The target is integration host factor subunit alpha from Anaeromyxobacter sp.

Target sequence: MTKADIIESVYEKVGFSKKEAAEIVEMVFDTIKETLERGEKIKISGFGNFIVREKKSRVGRNPQTGEEIEISARRVLTFRPSQVLKNALNLSDMVQPPV

Starting binder sequence: SEEEKRRLREEYLREARELFLKVFPEKIRRYKKAKGRLSKEDKKAIFQESLQEALEYAKRKGEEGLRAFYEFMLEIQEILNQ

Here is the predicted structure of the unmutated complex.
């Protein structure tokens, strides 16, 4: 699923113009980004929250060539389910397909 | 069956996504009309309200609906990390 796929869904399924769909989808992701830039969480009551971690730049290694490369600083977004959700969906267990 | 559960989960995921994408812009438009401008705090609140509404829809579909909504959150996570 890409941002473009979501824009097409809004345009095709919900009935907005293509321009409106793009504006709405950009607003969704901008709202999330702006909130996380302030250091705030996005809470979904009784379900979980979005948090962000910042990772500093560091020296890494190309796994194909072994050459040292610089890995730039980045933000990593994580959705953390609440304990209530984990229990309801049994997310903490190793899941095997039923036989 | 597991295939039936997977098909239901995919259907509920699509429905939850569509509901959110319908509700969020509607709320944005309504609050803009009432307040003129929306602050960053206003947009956060509207986003969270819209997700809560889609979540309540998904919860009415039982466990497979709840799993679908969890998958929706993971889709958002994936897009934002790219």

All structures and outcomes here are computed rather than measured, with each effect drawn from a comparison of predicted interfaces.

## Candidate 1: Glu63Asp

According to the prediction, the Glu63Asp variant binds far worse than the template (the best design so far, here the starting minibinder). Glu63, in binder helix 3, only grazes target Ala88 and Leu89, yet with aspartate the binder cannot be placed reliably. Such light contacts do not explain the loss, though aspartate's weaker tendency to form helices may contribute.

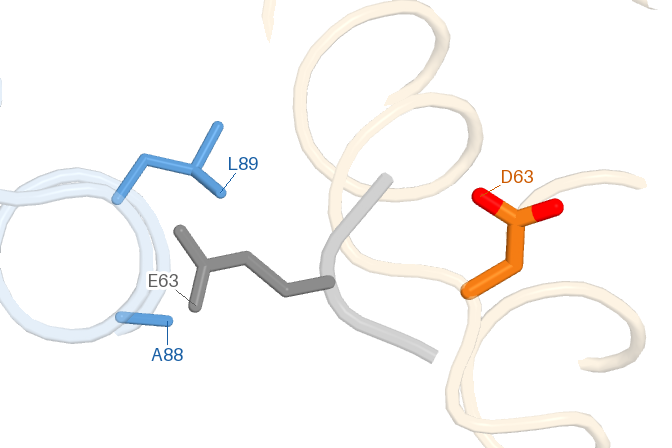
Glu63Asp laid onto the template's pose near target Ala88 and Leu89, with the old side chain gray, the new one orange and target residues blue. Only one of the repeated predictions is pictured each time, with dashes for its possible hydrogen bonds; the text goes by what most predictions agree on, which may be fewer bonds.

## Candidate 2: Leu80Lys/Asn81Leu

Following Leu80Lys/Asn81Leu, the modelled complex is about equally stable. Near the end of helix 3, Leu80 rests against target Phe29, Ile32, Lys33 and Leu77, whereas lysine hardly engages them. Position 81 trades its backbone hydrogen bond to target Leu77 for packing on target Lys33 and Leu36. The new leucine may compensate for the lost one.

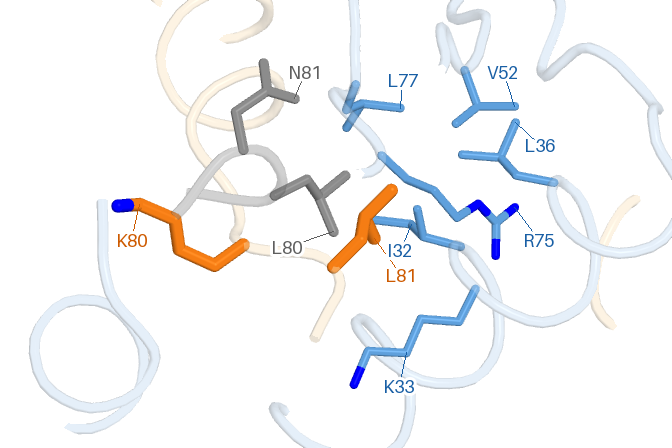
Leu80Lys/Asn81Leu near target Ile32, Lys33, Leu36 and Leu77, with the old binder laid onto the new pose.

## Candidate 3: Gln52Ala/Arg67His

Gln52Ala/Arg67His leaves predicted affinity essentially unchanged. In helix 2, alanine gives up Gln52's packing and hydrogen bond with target Ser45. In helix 3, histidine still touches target Leu89 but loses arginine's bond to its backbone. Both hydrogen bonds appear dispensable.

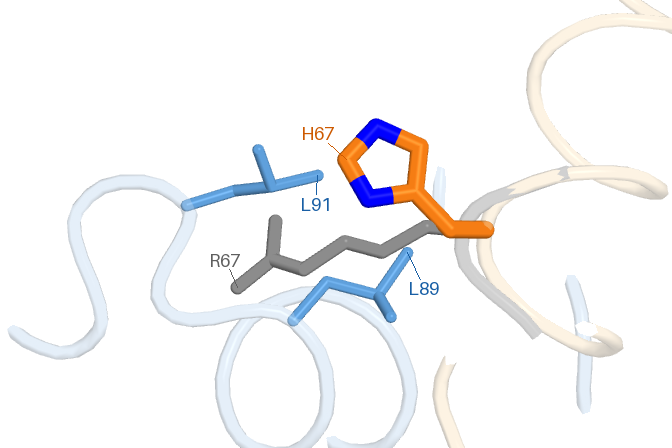
Arg67His beside target Leu89 and Leu91.

## Candidate 4: Glu41Pro/Asn81Pro

With Glu41Pro/Asn81Pro, modelled binding holds steady. Pro41 removes a negative charge close to target Glu40, while Pro81 lets go of target Leu77. Proline usually disrupts helices, but these positions lie near the ends of helices 2 and 3, where it probably costs less.

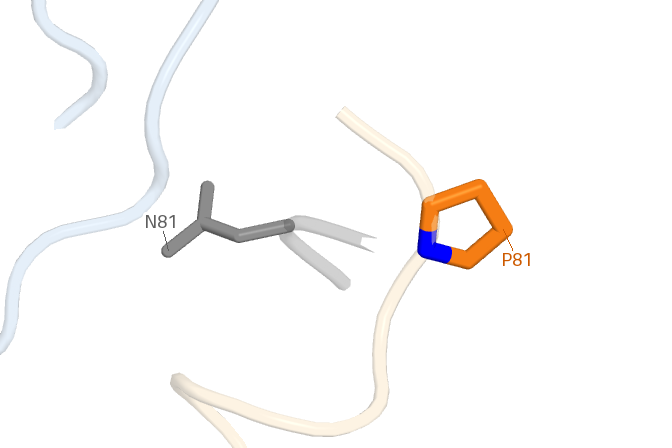
Asn81Pro, with the old binder laid onto the new pose and no target residue close enough to draw.

## Candidate 5: Lys40Arg

The Lys40Arg variant's predicted affinity is maintained. Both side chains, early in helix 2, lie against target Arg38, and arginine brings its positive charge close to that residue's own. The swap gains no complementary partner, which may be why it offers nothing.

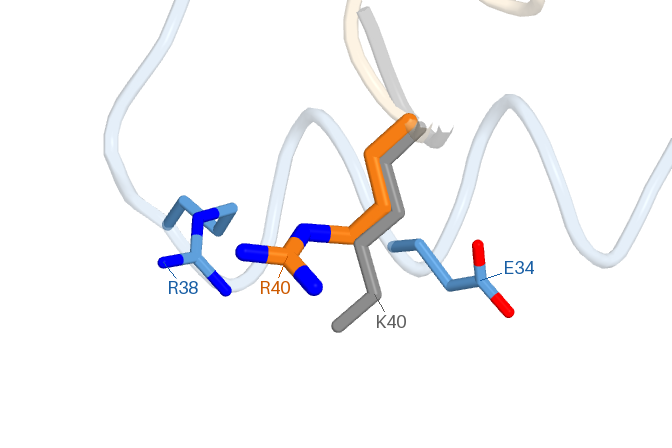
Lys40Arg beside target Glu34 and Arg38.

## Candidate 6: Leu66Val

The computed interface for Leu66Val is likely equal to the template's. The shorter side chain in helix 3 meets target Leu89 instead of target Phe47. One hydrophobic contact seems to stand in for another.

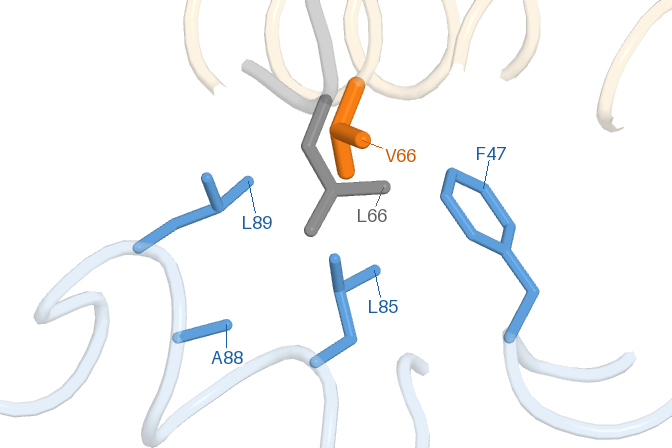
Leu66Val among target Phe47, Leu85, Ala88 and Leu89.

## Candidate 7: Arg67Ile/Ile79Leu

The Arg67Ile/Ile79Leu variant is predicted to bind far worse than the template. In helix 3, Arg67 hydrogen-bonds to the backbone of target Leu89, and Ile79 nestles against target Met1, Thr2, Ile6 and Phe29. The variant has no dependable bound arrangement, so there are no new contacts to compare, and neither mutation can be blamed alone.

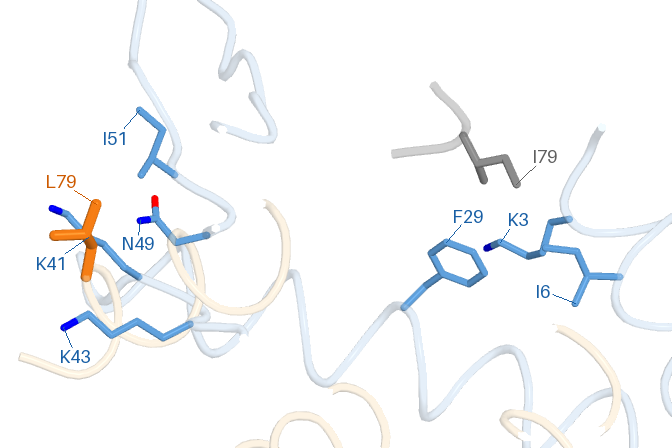
Ile79Leu laid onto the template's pose, with target residues including Lys3, Ile6 and Phe29.

## Candidate 8: Ala16Gly

After Ala16Gly, the predicted complex is about as stable as before. Neither residue at this helix 1 position makes lasting contact with the target. Glycine can loosen a helix, and binder Met73 does lose touch with target Phe47, but no net cost appears.

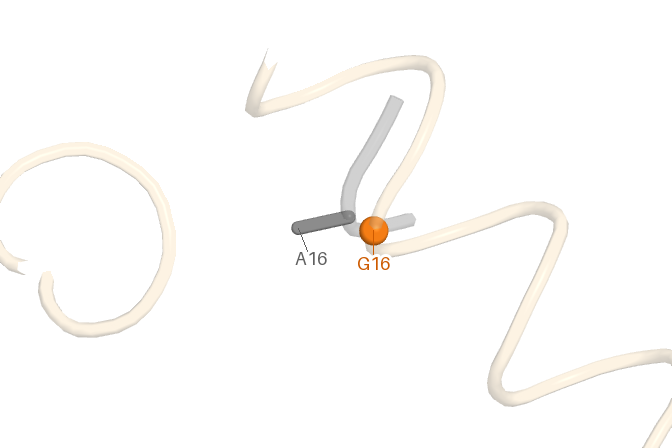
Ala16Gly, with no target residue near enough to draw.

## Candidate 9: Gln48Glu

Gln48Glu keeps expected affinity about where it is. In helix 2, glutamate loses glutamine's packing against target Ile42 but preserves the hydrogen bond to the backbone of target Lys43. Both side chains can accept such a bond, which may explain the tolerance.

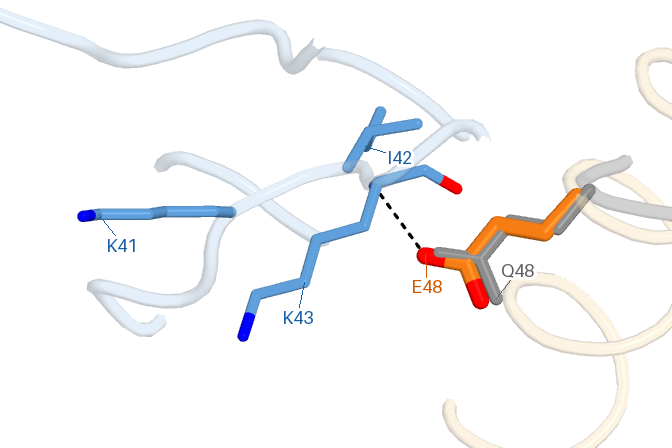
Gln48Glu beside target Lys41, Ile42 and Lys43.

## Candidate 10: Leu55Val

With Leu55Val, computed binding stays level. Valine in helix 2 keeps leucine's contact with target Phe47 and adds target Ile44, which binder Met73 releases. The hydrophobic packing seems to be redistributed without being improved.

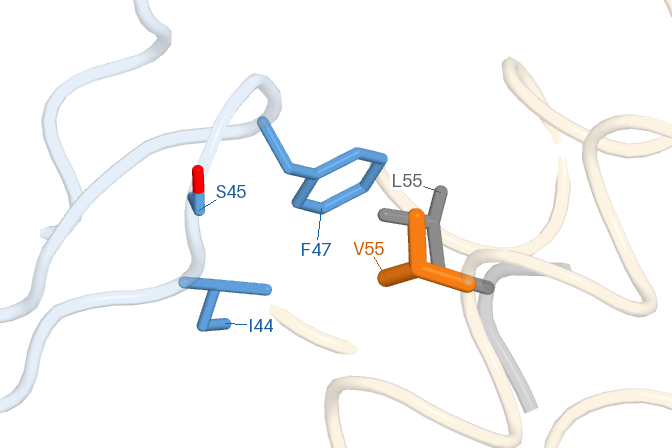
Leu55Val beside target Ile44, Ser45 and Phe47.

## Candidate 11: Phe47Lys

The Phe47Lys variant's predicted affinity decreases sharply. The binder's Phe47, in helix 2, sits against target Thr31, Ile32 and Ile42, and lysine reaches the same three residues. The likely problem is chemical, since a charge replaces an aromatic ring in a largely nonpolar site. Binder Gln48 also loses its hydrogen bond to target Lys43.

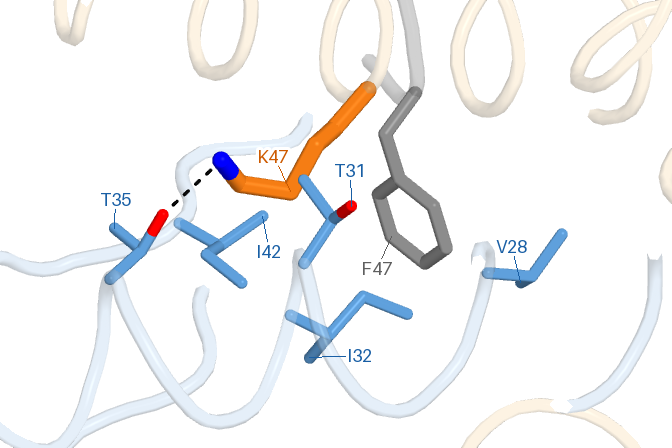
Binder Phe47Lys among target Val28, Thr31, Ile32, Thr35 and Ile42.

## Candidate 12: Met73Tyr/Glu75Trp

The modelled interface for Met73Tyr/Glu75Trp is likely far worse than the template's. In helix 3, Met73 fits among target Ile44, Phe47, Phe50 and Phe79, and tyrosine loses the Phe47 contact. Trp75 keeps glutamate's contact with target Met1 and adds target Ile6. A rigid, polar-tipped ring may suit the aromatic cluster less than flexible methionine does, but either mutation could be responsible.

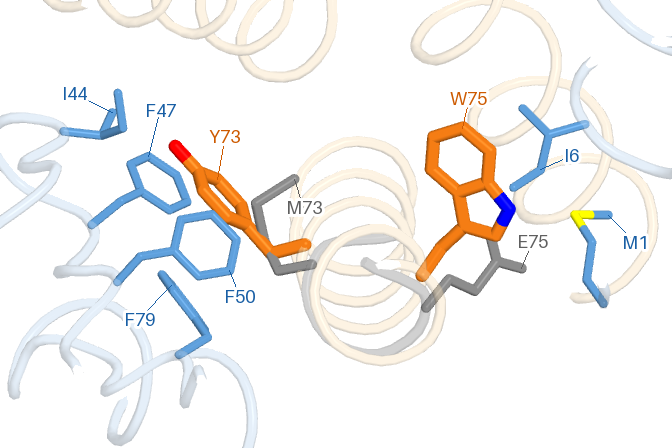
Met73Tyr/Glu75Trp with target Met1, Ile6, Ile44, Phe47, Phe50 and Phe79.

## Candidate 13: Lys22Glu/Ile76Met

According to the prediction, Lys22Glu/Ile76Met binds better than the template. Position 22, in helix 1, touches target Val14 with either charge. In helix 3, Met76 keeps isoleucine's contact with target Phe50 and also reaches target Phe29. Long, flexible methionine often packs well against aromatic rings, although this pair alone cannot assign the credit. Both mutations enter the new template.

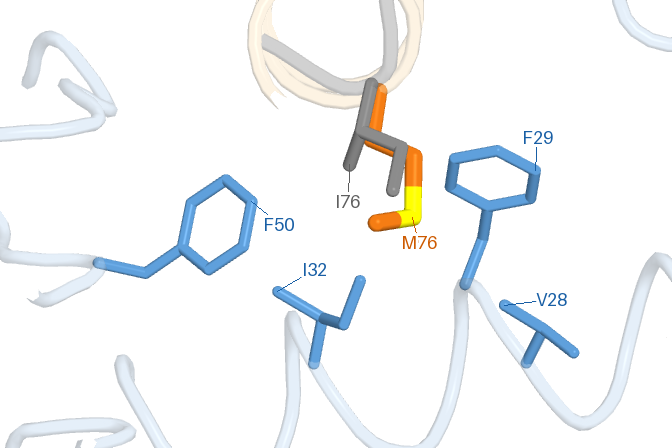
Ile76Met among target Val28, Phe29, Ile32 and Phe50.

## Candidate 14: Glu22Lys

Following the reversal Glu22Lys, the computed complex is about equally stable. Lysine rests on target Val14 just as glutamate does. Because this variant differs from the start only by Ile76Met, it points to methionine as the source of the preceding gain. The template keeps Glu22.

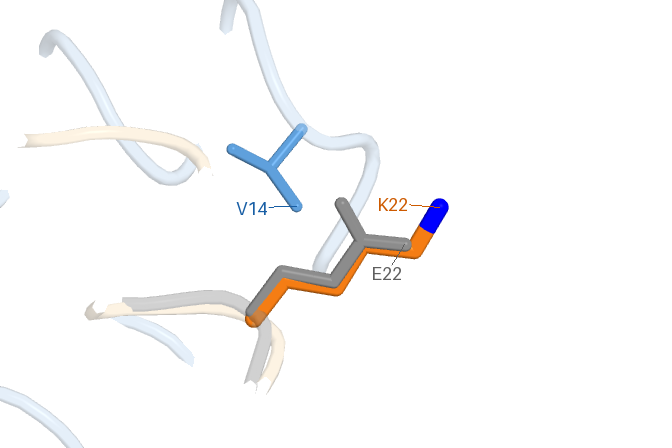
Glu22Lys beside target Val14.

## Candidate 15: Leu66Phe/Leu80Val

Leu66Phe/Leu80Val has no clear effect on predicted affinity. Phe66 retains target Phe47 and Leu85, which leucine touches in this template, and exchanges target Leu89 for Ala88. Val80 loses target Lys33 but holds its hydrophobic partners, target Phe29, Ile32 and Leu77. Among other shifts, binder Met76 leaves target Phe29, so that contact may not fully explain methionine's benefit.

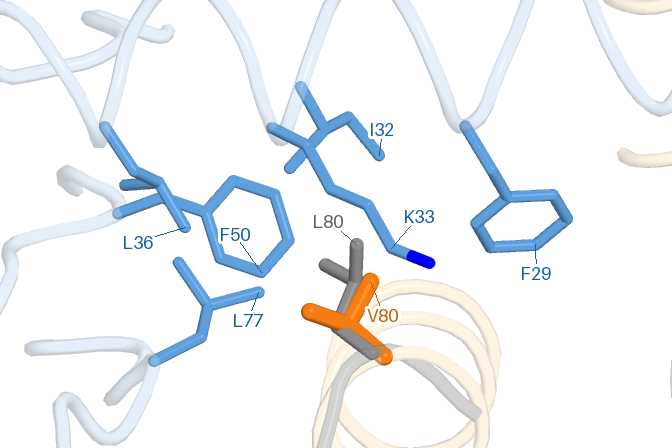
Leu80Val with target residues including Phe29, Ile32, Lys33 and Leu77.

## Candidate 16: Gln77Glu

With Gln77Glu, modelled binding holds steady. Either residue in helix 3 lies against target Thr78 and hydrogen-bonds to the backbone of target Phe79. As at binder position 48, a similar shape and an accepting oxygen seem to suffice.

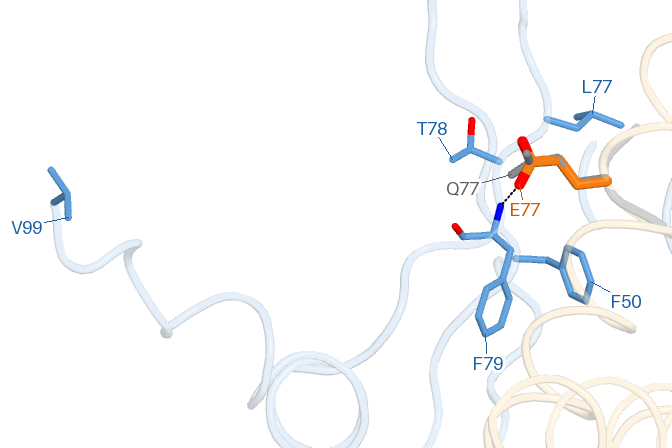
Gln77Glu near target Phe50, Leu77, Thr78 and Phe79.

## Candidate 17: Lys43Ala

The Lys43Ala variant's predicted affinity increases. The binder's Lys43, in helix 2, only brushes target Thr31, whereas alanine settles against target Met27, Val28 and Thr31. Removing a long, charged side chain probably lets the helix approach this mostly nonpolar surface.

The binder also shifts. In helix 1, Arg17 gains target Met1 and Phe20 moves from target Val28 to Met1 and Ile6, while Glu18 and Leu21 release target Lys13 and Val10, respectively. This variant becomes the template.

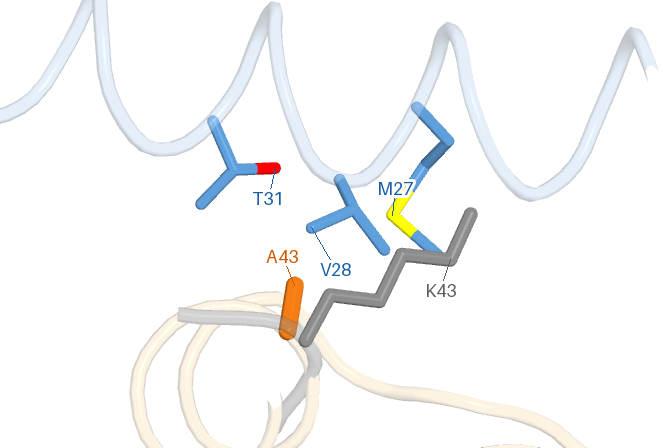
Binder Lys43Ala against target Met27, Val28 and Thr31, with the old binder laid onto the new pose.

## Candidate 18: Lys44Leu/Tyr70Trp

The computed interface for Lys44Leu/Tyr70Trp is likely worse than the template's. In helix 2, Leu44 adds packing on target Thr31 and Ile42 and removes a like charge near target Arg38, but forfeits the salt bridge to target Glu40. In helix 3, Trp70 keeps target Phe79 and Pro81 while exchanging target Leu91 for Met94. The lost salt bridge is a plausible cause, but so is the bulkier ring.

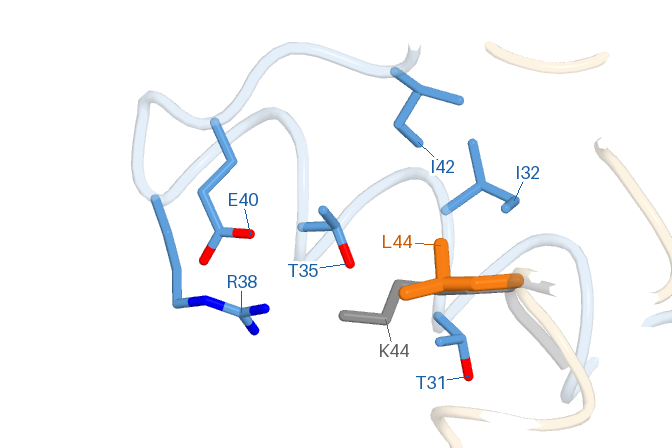
Lys44Leu among target Thr31, Ile32, Thr35, Arg38, Glu40 and Ile42.

## Candidate 19: Glu63Phe/Ile79Leu

Glu63Phe/Ile79Leu is predicted to bind much as the template does, and is not carried forward. Where Glu63 skims target Leu89, phenylalanine lies on target Ala88 and Gln96. Leu79 keeps target Thr2 and Phe29 but loses target Met1 and Lys3. Position 63 therefore seems not to need an acid. The tolerance of Leu79 also casts suspicion on Arg67Ile in candidate 7, although both the template and the accompanying mutation differ.

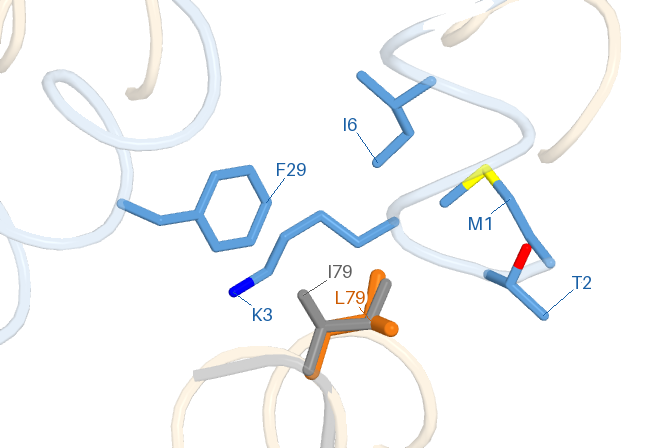
Ile79Leu among target Met1, Thr2, Lys3, Ile6 and Phe29.

## What the target wants

The best design overall is candidate 17, which carries Lys22Glu/Lys43Ala/Ile76Met. Its interface is modelled with confidence, and it is predicted to bind far better than the start.

Final binder sequence: SEEEKRRLREEYLREARELFLEVFPEKIRRYKKAKGRLSKEDAKAIFQESLQEALEYAKRKGEEGLRAFYEFMLEMQEILNQ

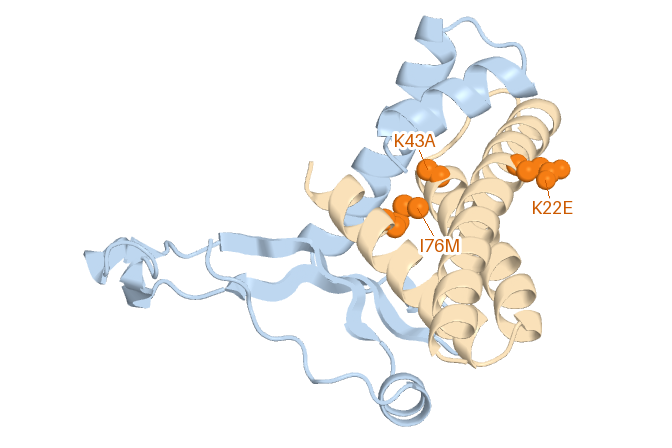
The final complex, with the target pale blue, the binder pale orange and the side chains that differ from the start as orange spheres.

The predictions favor a broad hydrophobic face spread over three helices. In helix 1, Phe20, Leu21, Phe24 and Ile28 cover the region around target Met1, Ile6 and Val10, though none is tested by mutation. In helix 2, the preferences are small alanine at 43, against target Met27, Val28 and Thr31, and large, nonpolar phenylalanine at 47, against target Ile32 and Ile42. In helix 3, flexible methionine is favored at 76, beside target Phe29 and Phe50. Binder Met73 and Tyr70, both against target aromatics, and binder Lys44, paired with target Glu40, look worth keeping, although that evidence comes from double mutations.

The predictions tolerate other hydrophobic residues at binder positions 55, 66 and 80, glutamate at 48 and 77, and the loss of several hydrogen bonds to the target's backbone. They disfavor lysine at 43 and especially at 47, aspartate at 63, and the pairs Arg67Ile/Ile79Leu, Met73Tyr/Glu75Trp and Lys44Leu/Tyr70Trp. Overall, they favor keeping charge off the target's nonpolar patches and fitting each side chain's size to the space available.